# A nanobody against a thioredoxin-like fold

This site on a thioredoxin-like fold domain-containing protein from a Gammaproteobacteria bacterium posed a problem of mixed chemistry. Acidic side chains and exposed backbone lay among hydrophobic groups, so a binder had to cover nonpolar surface while replacing the hydrogen bonds that polar groups made with water.

Target sequence: MVKRRKWKTPMAAAGLALWLVLGRASALPQALDLAAEAAQARRDCVPLLLEFATTSCEWCQLLEREVLDPTRRNPDYRSRAHMRKLLLDGDRMLRDFDGSLTAPQHLAARYRVELTPTVLFLDTEGQELAERLVGVGLLDFYGAYLDRSLEQAAKALRETGRCAAAGPVSSGPAGADAPPAAGAD

Starting nanobody: EVQLVESGGGLVQAGGSLRLSCAASGFTGSISLMTWYRQAPGKEREWVAAITSSGSSNYADSVKGRFTISRDNSKNTVYLQMNSLKPEDTAVYYCNVFYETENLLSRLYWGQGTQVTVSS

Modelled complex:
Amino acid sequence: MVKRRKWKTPMAAAGLALWLVLGRASALPQALDLAAEAAQARRDCVPLLLEFATTSCEWCQLLEREVLDPTRRNPDYRSRAHMRKLLLDGDRMLRDFDGSLTAPQHLAARYRVELTPTVLFLDTEGQELAERLVGVGLLDFYGAYLDRSLEQAAKALRETGRCAAAGPVSSGPAGADAPPAAGAD
Amino acid sequence: EVQLVESGGGLVQAGGSLRLSCAASGFTGSISLMTWYRQAPGKEREWVAAITSSGSSNYADSVKGRFTISRDNSKNTVYLQMNSLKPEDTAVYYCNVFYETENLLSRLYWGQGTQVTVSS
């Protein structure tokens, strides 16, 4: 008995061609661990941008493809926001900002999200920093509304010092602003 | 016209069971998420359970193991089987649905509620 089953190698080129033909779907990464996502946003001192979406929401998919994902990939925006998606009809538990497990529907109830897409701008504890964006409105103007809310959120982060433990509120020697006087926050 | 009608509420003794139904009508598109909430007197409305179009379910900690959510897609109806009921389950129970509109947004619609009263 000398021969073994010797089969042709599979068509690897066909697999590559299929991948290229499909192209890369442009979508925001899902947030399944808000505590971890908030920790990343805190290290970078940027707001956490959460899009609330559903799997069948075509305007969510369009907004993600045409605006949110290109913005996330833009090097000029990497230092402006940590951008993630939360699926309201997802079937997985999430880790909440406090590390406890929760359902995506419970998070939507907390933020009173009743329409998708809805975009929130959050600090590392899940508090809203800027005007939320509800629906899409006129898609051509969405980028301007997004920029305005990101500017508001960045300003709020600087004023509260929540993105750094030793920032304006300083945790060194209990000195200036740790916890600071009201004027320092 | 879009309508959600809850039924099955009533008075039951602690330890008992009730089955709530919520029938959705007037929807012409897909319903991606069907959810139960409740509101006790003097309290804020709280989430209870949800079920996706694929049949995956999630529950609030306070009801996990006692309540079961299910749906019948052919009837656009969501159910809440409530077992081992406690007085703290006393509330008005509301269903809601996320519904994809003609402009392809998803919107949340609410029912009018059904009263559940659990006596000790």
């Amino acid at each position: 008995m000398v021969k073994r089953r010797k089969w042709k190698t599979p068509m690897a080129a066909a697999g590559l061609a299929l991948w290229l033909v499909l192209g890369r779907a442009s979508a925001l990464p899902q947030a399944l661990d808000l505590a971890a996502e908030a920790a990343q946003a805190r290290r970078d001192c940027v707001p956490l941008l959460l899009e609330f979406a559903t799997t069948s929401c075509e305007w969510c998919q369009l907004l993600e493809r045409e605006v949110l994902d290109p913005t996330r990939r833009n090097p000029d925006y990497r230092s402006r926001a940590h951008m993630r998606k939360l699926l309201l009809d997802g079937d997985r538990m999430l880790r909440d900002f406090d590390g406890s497990l929760t359902a995506p529907q419970h998070l939507a109830a907390r933020y009173r999200v009743e329409l998708t897409p809805t975009v929130l701008f959050l600090d590392t504890e899940g508090q809203e920093l800027a005007e939320r964006l509800v629906g899409v409105g006129l898609l051509d103007f969405y980028g301007a509304y997004l920029d305005r809310s990101l500017e508001q959120a960045a300003k709020a982060l600087r004023e509260t010092g929540r993105c750094a433990a030793a920032g304006p509120v300083s945790s060194g020697p209990a000195g200036a602003d740790a916890p600071p006087a009201a004027g320092a926050d | 016209e879009v309508q959600l009608v809850e039924s099955g509420g009533g008075l039951v003794q602690a330890g008992g069971s009730l089955r709530l139904s919520c029938a959705a009508s007037g929807f012409t598109g897909s319903i991606s998420l069907m959810t139960w909430y409740r509101q006790a007197p003097g309290k804020e409305r709280e989430w209870v359970a949800a079920i996706t179009s694929s049949g995956s379910s999630n529950y609030a900690d306070s009801v996990k193991g006692r309540f079961t959510i299910s749906r019948d897609n052919s009837k656009n109806t969501v159910y809440l089987q409530m077992n081992s009921l406690k007085p703290e389950d006393t509330a008005v129970y509301y269903c809601n649905v996320f519904y994809e509109t003609e402009n392809l947004l998803s919107r949340l619609y609410w029912g009018q509620g059904t009263q559940v009263t659990v006596s000790s």

Every structure and effect on binding here was computed from a model's assessment of the interface, not measured. Each trial mutated the parent, the best design so far. Numbering is sequential along each chain, and residues belong to the binder unless labelled as the target's.

## 1. L33H/F98Y

Given L33H/F98Y, the model expected diminished binding, and the starting design remained the parent. H33 and Y98 added hydrogen bonds to the backbone of target L88 and V113, respectively, while position 98 lost contact with target E114. The new bonds may not have repaid the cost of burying polar groups.

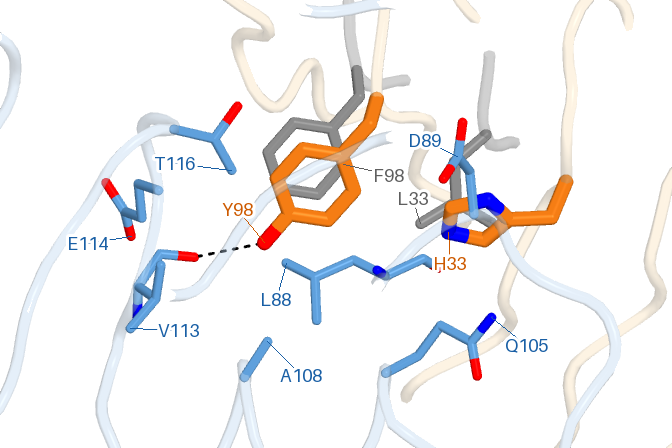
L33H/F98Y near target L88, D89 and V113, with old side chains gray, new ones orange and target residues blue. Throughout, dashed lines are the polar contacts of just the one model drawn; only those that persist from model to model count as bonds in the text.

## 2. E100I/L104V

Under E100I/L104V, interaction was predicted to be disfavoured. In the parent, E100 touched target S56, and L104 lay against target E58 and W59, pairing backbones with the latter. The variant could not be placed reliably, so contacts offered no explanation.

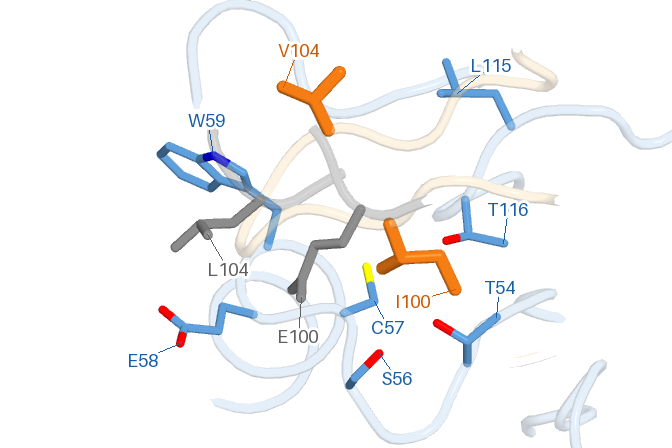
E100I/L104V laid onto the parent's pose, near target S56, E58 and W59.

## 3. A50Q/N58F

With A50Q/N58F introduced, modelled binding improved, and both mutations were carried forward. Q50 replaced a packing contact with a hydrogen bond to the backbone of target Q105. F58 kept target M93 and exchanged target A103 for target D91 and R92, plausibly offering a broader packing surface. Neither mutation was tested alone.

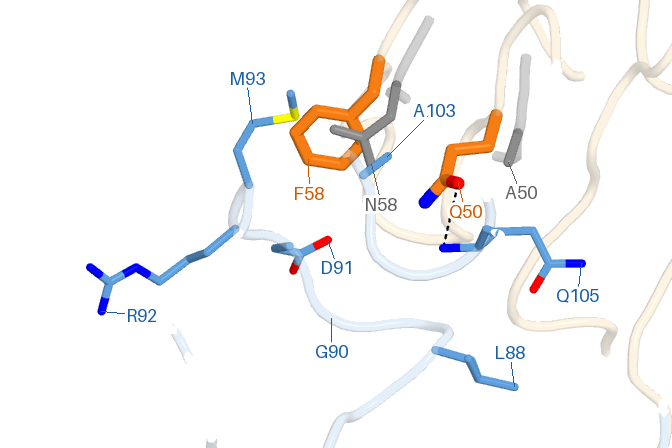
A50Q/N58F beside target D91, R92, M93 and Q105.

## 4. F98W/L105Y

Given F98W/L105Y, the variant was expected to surpass the parent, and it became the new one. The larger W98 ring added contacts with target V113, L115 and T116 and hydrogen-bonded to target Q105. Y105 retained target W59 and L115, reached target P117 and G135, and bonded to the backbone of target V136. Both aromatics appeared to fill unused space.

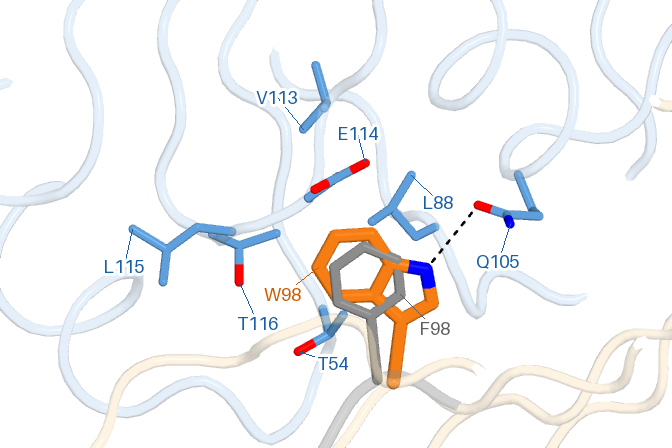
F98W among target L88, Q105, V113 and L115.

## 5. S32R/L33Y

The prediction for S32R/L33Y was that binding went sharply down. R32 only grazed target S56 and D89, while Y33 left target Q105 to bond with the backbone of target D89 and G90. T52 and S56 lost their hydrogen bonds to target D91, suggesting that the added bulk disturbed CDR2.

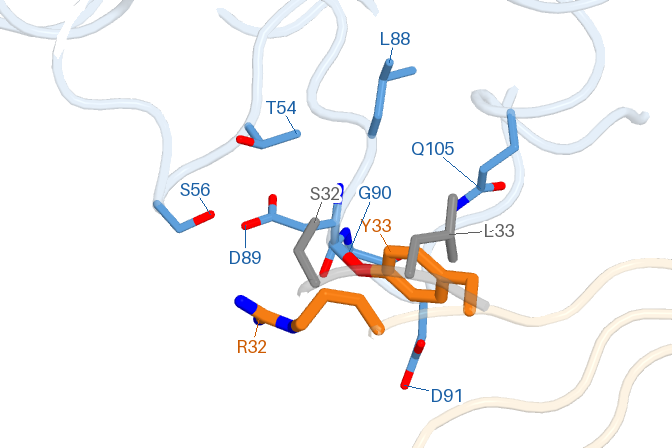
S32R/L33Y near target D89, G90 and D91.

## 6. L104R/S106M

Given L104R/S106M, the model expected essentially unaltered binding, and the parent stayed. R104 formed a salt bridge with target E58 but gave up backbone pairing with target E58 and W59. M106 lost serine's hydrogen bond to target T54 while reaching target C57. Gains and losses may have cancelled.

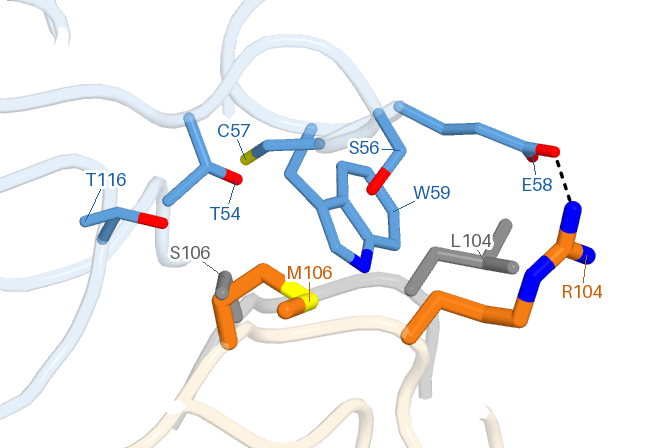
L104R/S106M beside target T54, C57 and E58.

## 7. S32V/T52V

Under S32V/T52V, predicted interaction was largely unaffected, and neither mutation was kept. V32 added contact with target T54. V52, lacking a hydroxyl, traded its hydrogen bond to target D91 for packing against target D89, so that particular bond seemed replaceable.

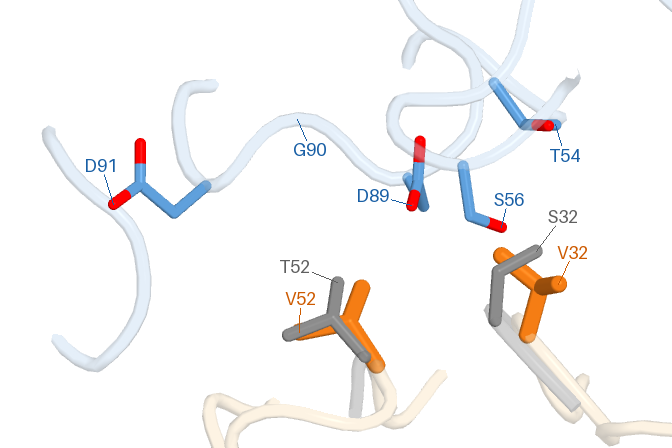
S32V/T52V near target T54, D89 and D91.

## 8. F58M/L108F

With F58M/L108F introduced, modelled binding weakened. Both positions kept their partners, but T52 and S54 lost hydrogen bonds to target D91. A flexible methionine may have supported CDR2 less well than a ring, although F108 could also have been responsible.

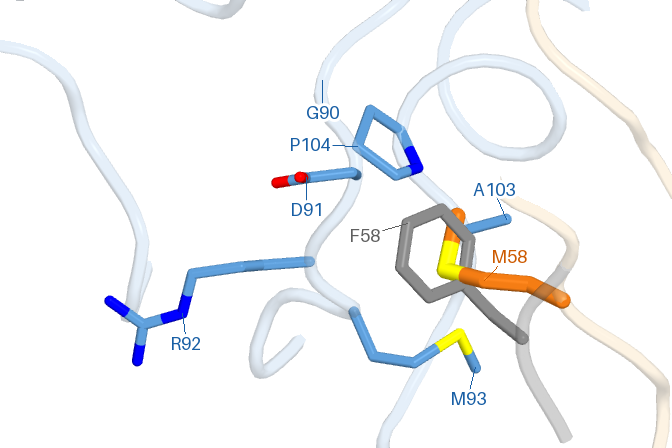
F58M beside target D91, R92 and M93.

## 9. L33I/T52P/E100G/N103V

Given L33I/T52P/E100G/N103V, the variant was expected to fall far short of the parent. I33 gained contact with target D89, but positions 52, 54 and 56 all stopped hydrogen-bonding to target D91, perhaps because proline both removed a hydroxyl and constrained the loop. G100 and V103 also lost bonds to target E58 and W59, respectively.

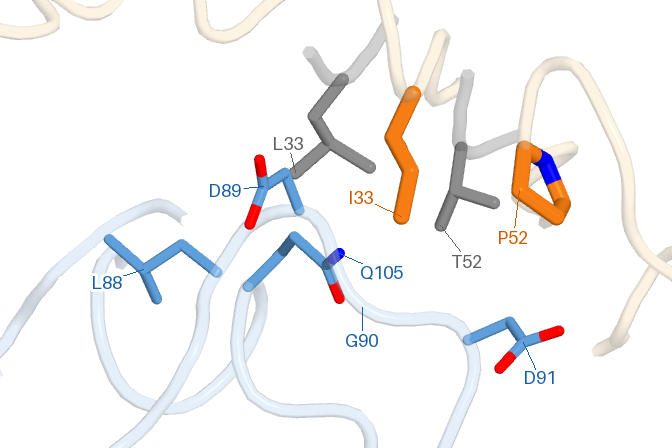
L33I/T52P near target D89, D91 and Q105.

## 10. Q50Y/F58K/Y105Q/R107E

For Q50Y/F58K/Y105Q/R107E, computed binding was down. Y50 settled against target A103 and Q105, and E107 against target L115. However, K58 lost target D91 and R92, and the binder's Q105 no longer reached target P117, G135 or V136. Removing the rings at 58 and 105 plausibly outweighed the gains.

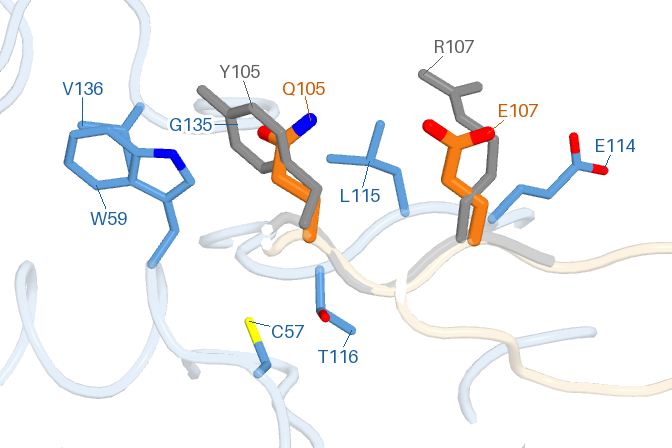
Y105Q/R107E near target W59, L115 and V136.

## 11. S54D/S106L/R107Y/L108I

Given S54D/S106L/R107Y/L108I, the model expected greatly diminished binding. No dependable pose emerged, leaving the cause uncertain. D54 would have brought negative charge toward target D91, and L106 lacked the hydroxyl that had bonded to target T54.

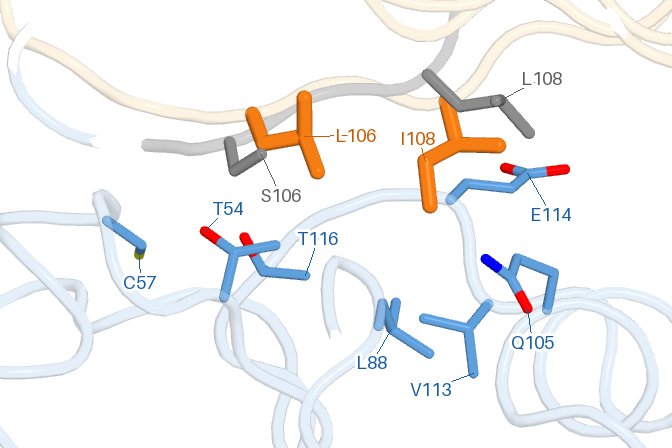
S106L/L108I with target T54, E114 and T116.

## 12. S54T/W98Y/L104Y/S106N

Under S54T/W98Y/L104Y/S106N, interaction was predicted to be strongly disfavoured. N106 preserved serine's hydrogen bonds, but the binder's T54 lost target D91, and Y104 lost backbone pairing with target E58 and W59. Y98 bonded to the backbone of target V113 while covering less than tryptophan had, apparently a poor exchange, as in trial 1.

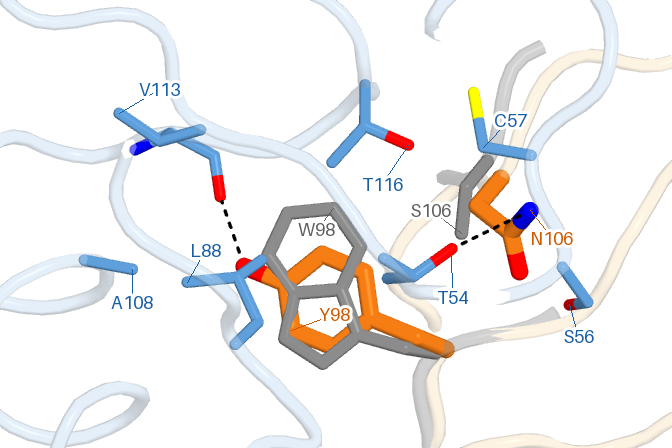
W98Y/S106N near target T54, L88 and V113, with the parent laid onto the new pose.

## 13. T35Q/Q50A

With T35Q/Q50A introduced, modelled binding improved, giving a new parent. Q50 had by now only brushed its neighbours. The restored alanine sat against target Q105, which Q35 scarcely touched. W47 gained target Q105 and A109, and F58 gained target A103, suggesting a closer fit in this background.

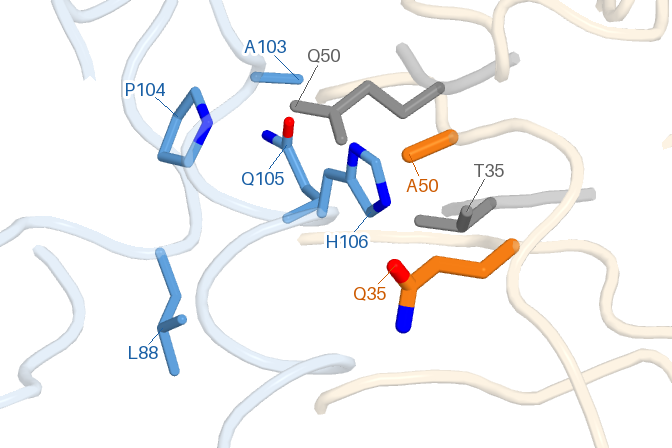
T35Q/Q50A beside target A103, Q105 and H106.

## 14. S32V/E100L/N103G/L108M

Given S32V/E100L/N103G/L108M, the variant was expected to outperform the parent, and all four mutations were adopted. E100 had lain near the like-charged target E58, whereas L100 rested against target S56 and C57. G103 and L104 gained backbone pairing with target E58, while V32 and M108 kept their predecessors' contacts. Relieved repulsion and a more flexible turn may have cooperated, since removing the charge had not sufficed in trials 2 and 9.

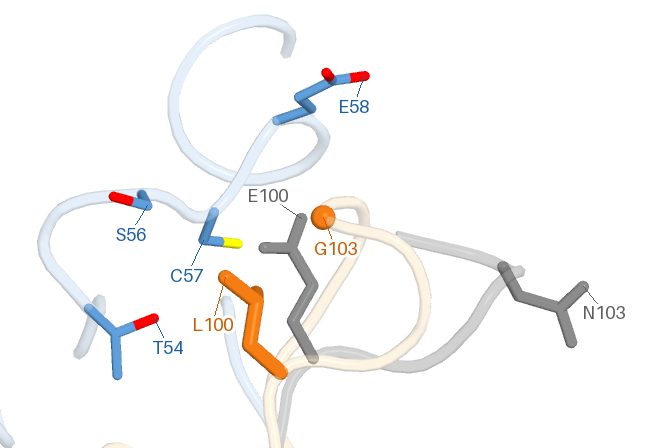
E100L/N103G beside target S56, C57 and E58.

## 15. T52R/S56R/G103D/S106A

The prediction for T52R/S56R/G103D/S106A was a steep drop in binding. The variant had no reliable pose to explain it. The mutations removed hydroxyls that had bonded to target D91 and T54, and D103 may have repelled target E58.

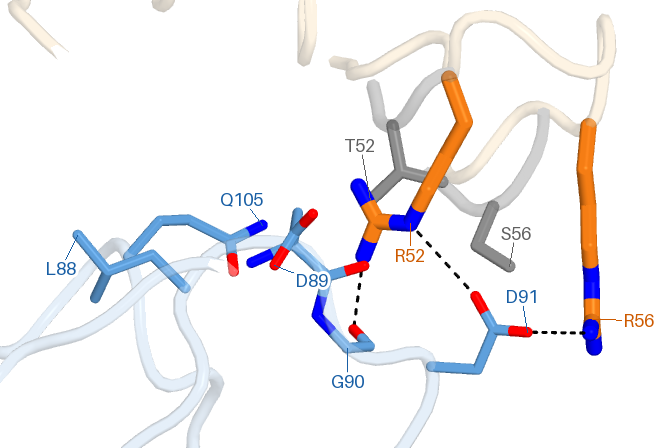
T52R/S56R with target D89, G90 and D91.

## 16. S106M/M108Q

Given S106M/M108Q, the model expected much weaker binding. Q108 retained its contacts with target E114, but M106 lost the hydrogen bond to target T54, and G103 and L104 came unpaired from target E58. S106M had been tolerated alongside L104R in trial 6, so the polar Q108 or the remodelled loop may have made the difference.

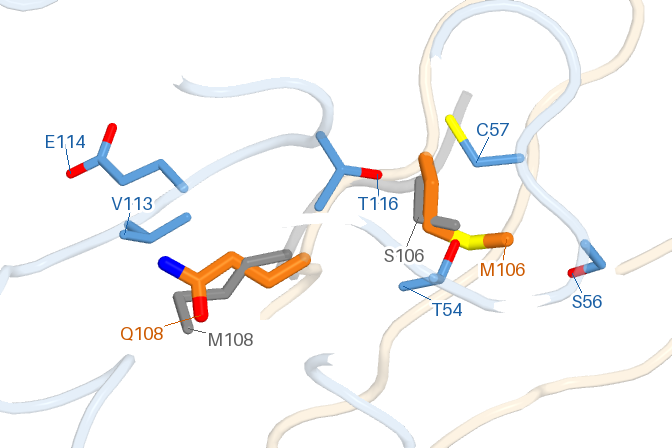
S106M/M108Q near target T54, E114 and T116.

## 17. F58Q/G103N

Under F58Q/G103N, predicted interaction was heavily disfavoured. Q58 kept only target A103, losing target D91, M93 and Q105. N103 swapped backbone pairing with target E58 for a bond to target W59. Lost aromatic packing and a less accommodating turn may both have contributed.

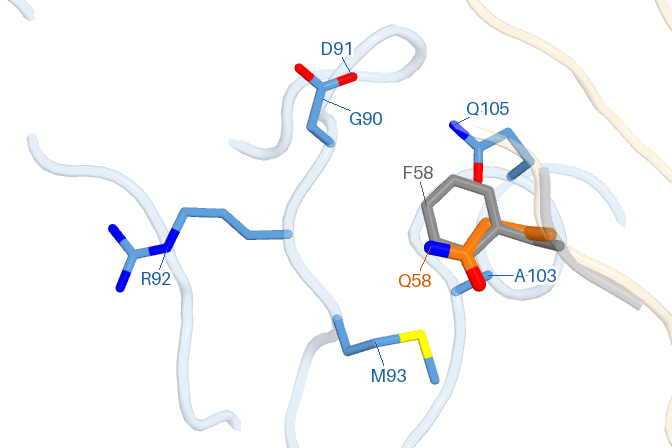
F58Q near target D91, M93 and A103.

## What the target wants from a binder

The best design came from trial 14 and carried S32V/T35Q/N58F/F98W/E100L/N103G/L105Y/L108M. Its interface was confidently modelled, and it was predicted to bind far better than the starting nanobody.

Final sequence: EVQLVESGGGLVQAGGSLRLSCAASGFTGSIVLMQWYRQAPGKEREWVAAITSSGSSFYADSVKGRFTISRDNSKNTVYLQMNSLKPEDTAVYYCNVWYLTEGLYSRMYWGQGTQVTVSS

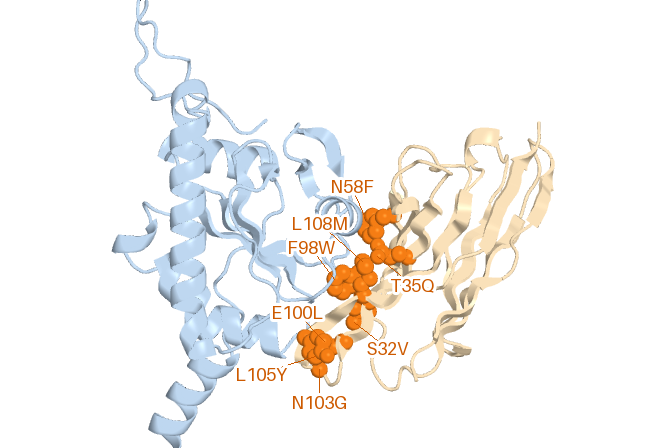
The final complex, with the target pale blue, the binder pale orange and side chains that differ from the start as orange spheres.

Because mutations came in groups, preferences at single positions remained inferences. The predictions favoured broad aromatic side chains: F58 over target M93, W98 against target L88 and V113 to L115, and Y105 beside target W59 and L115. They also favoured small hydroxyl residues, with T52, S54 and S56 around target D91 and S106 at target T54.

CDR3 supplied backbone pairing, through G103 and L104 with target E58 and W59, S106 with target T116, and M108 with target E114. The preferred design combined this with a nonpolar leucine at 100 and a small alanine at 50.

The predictions argued against bulky residues at both 32 and 33, tyrosine at 98, loss of the ring at 58, and acidic groups facing target E58 or D91. A new hydrogen bond seldom appeared to pay when it cost established packing or backbone pairing.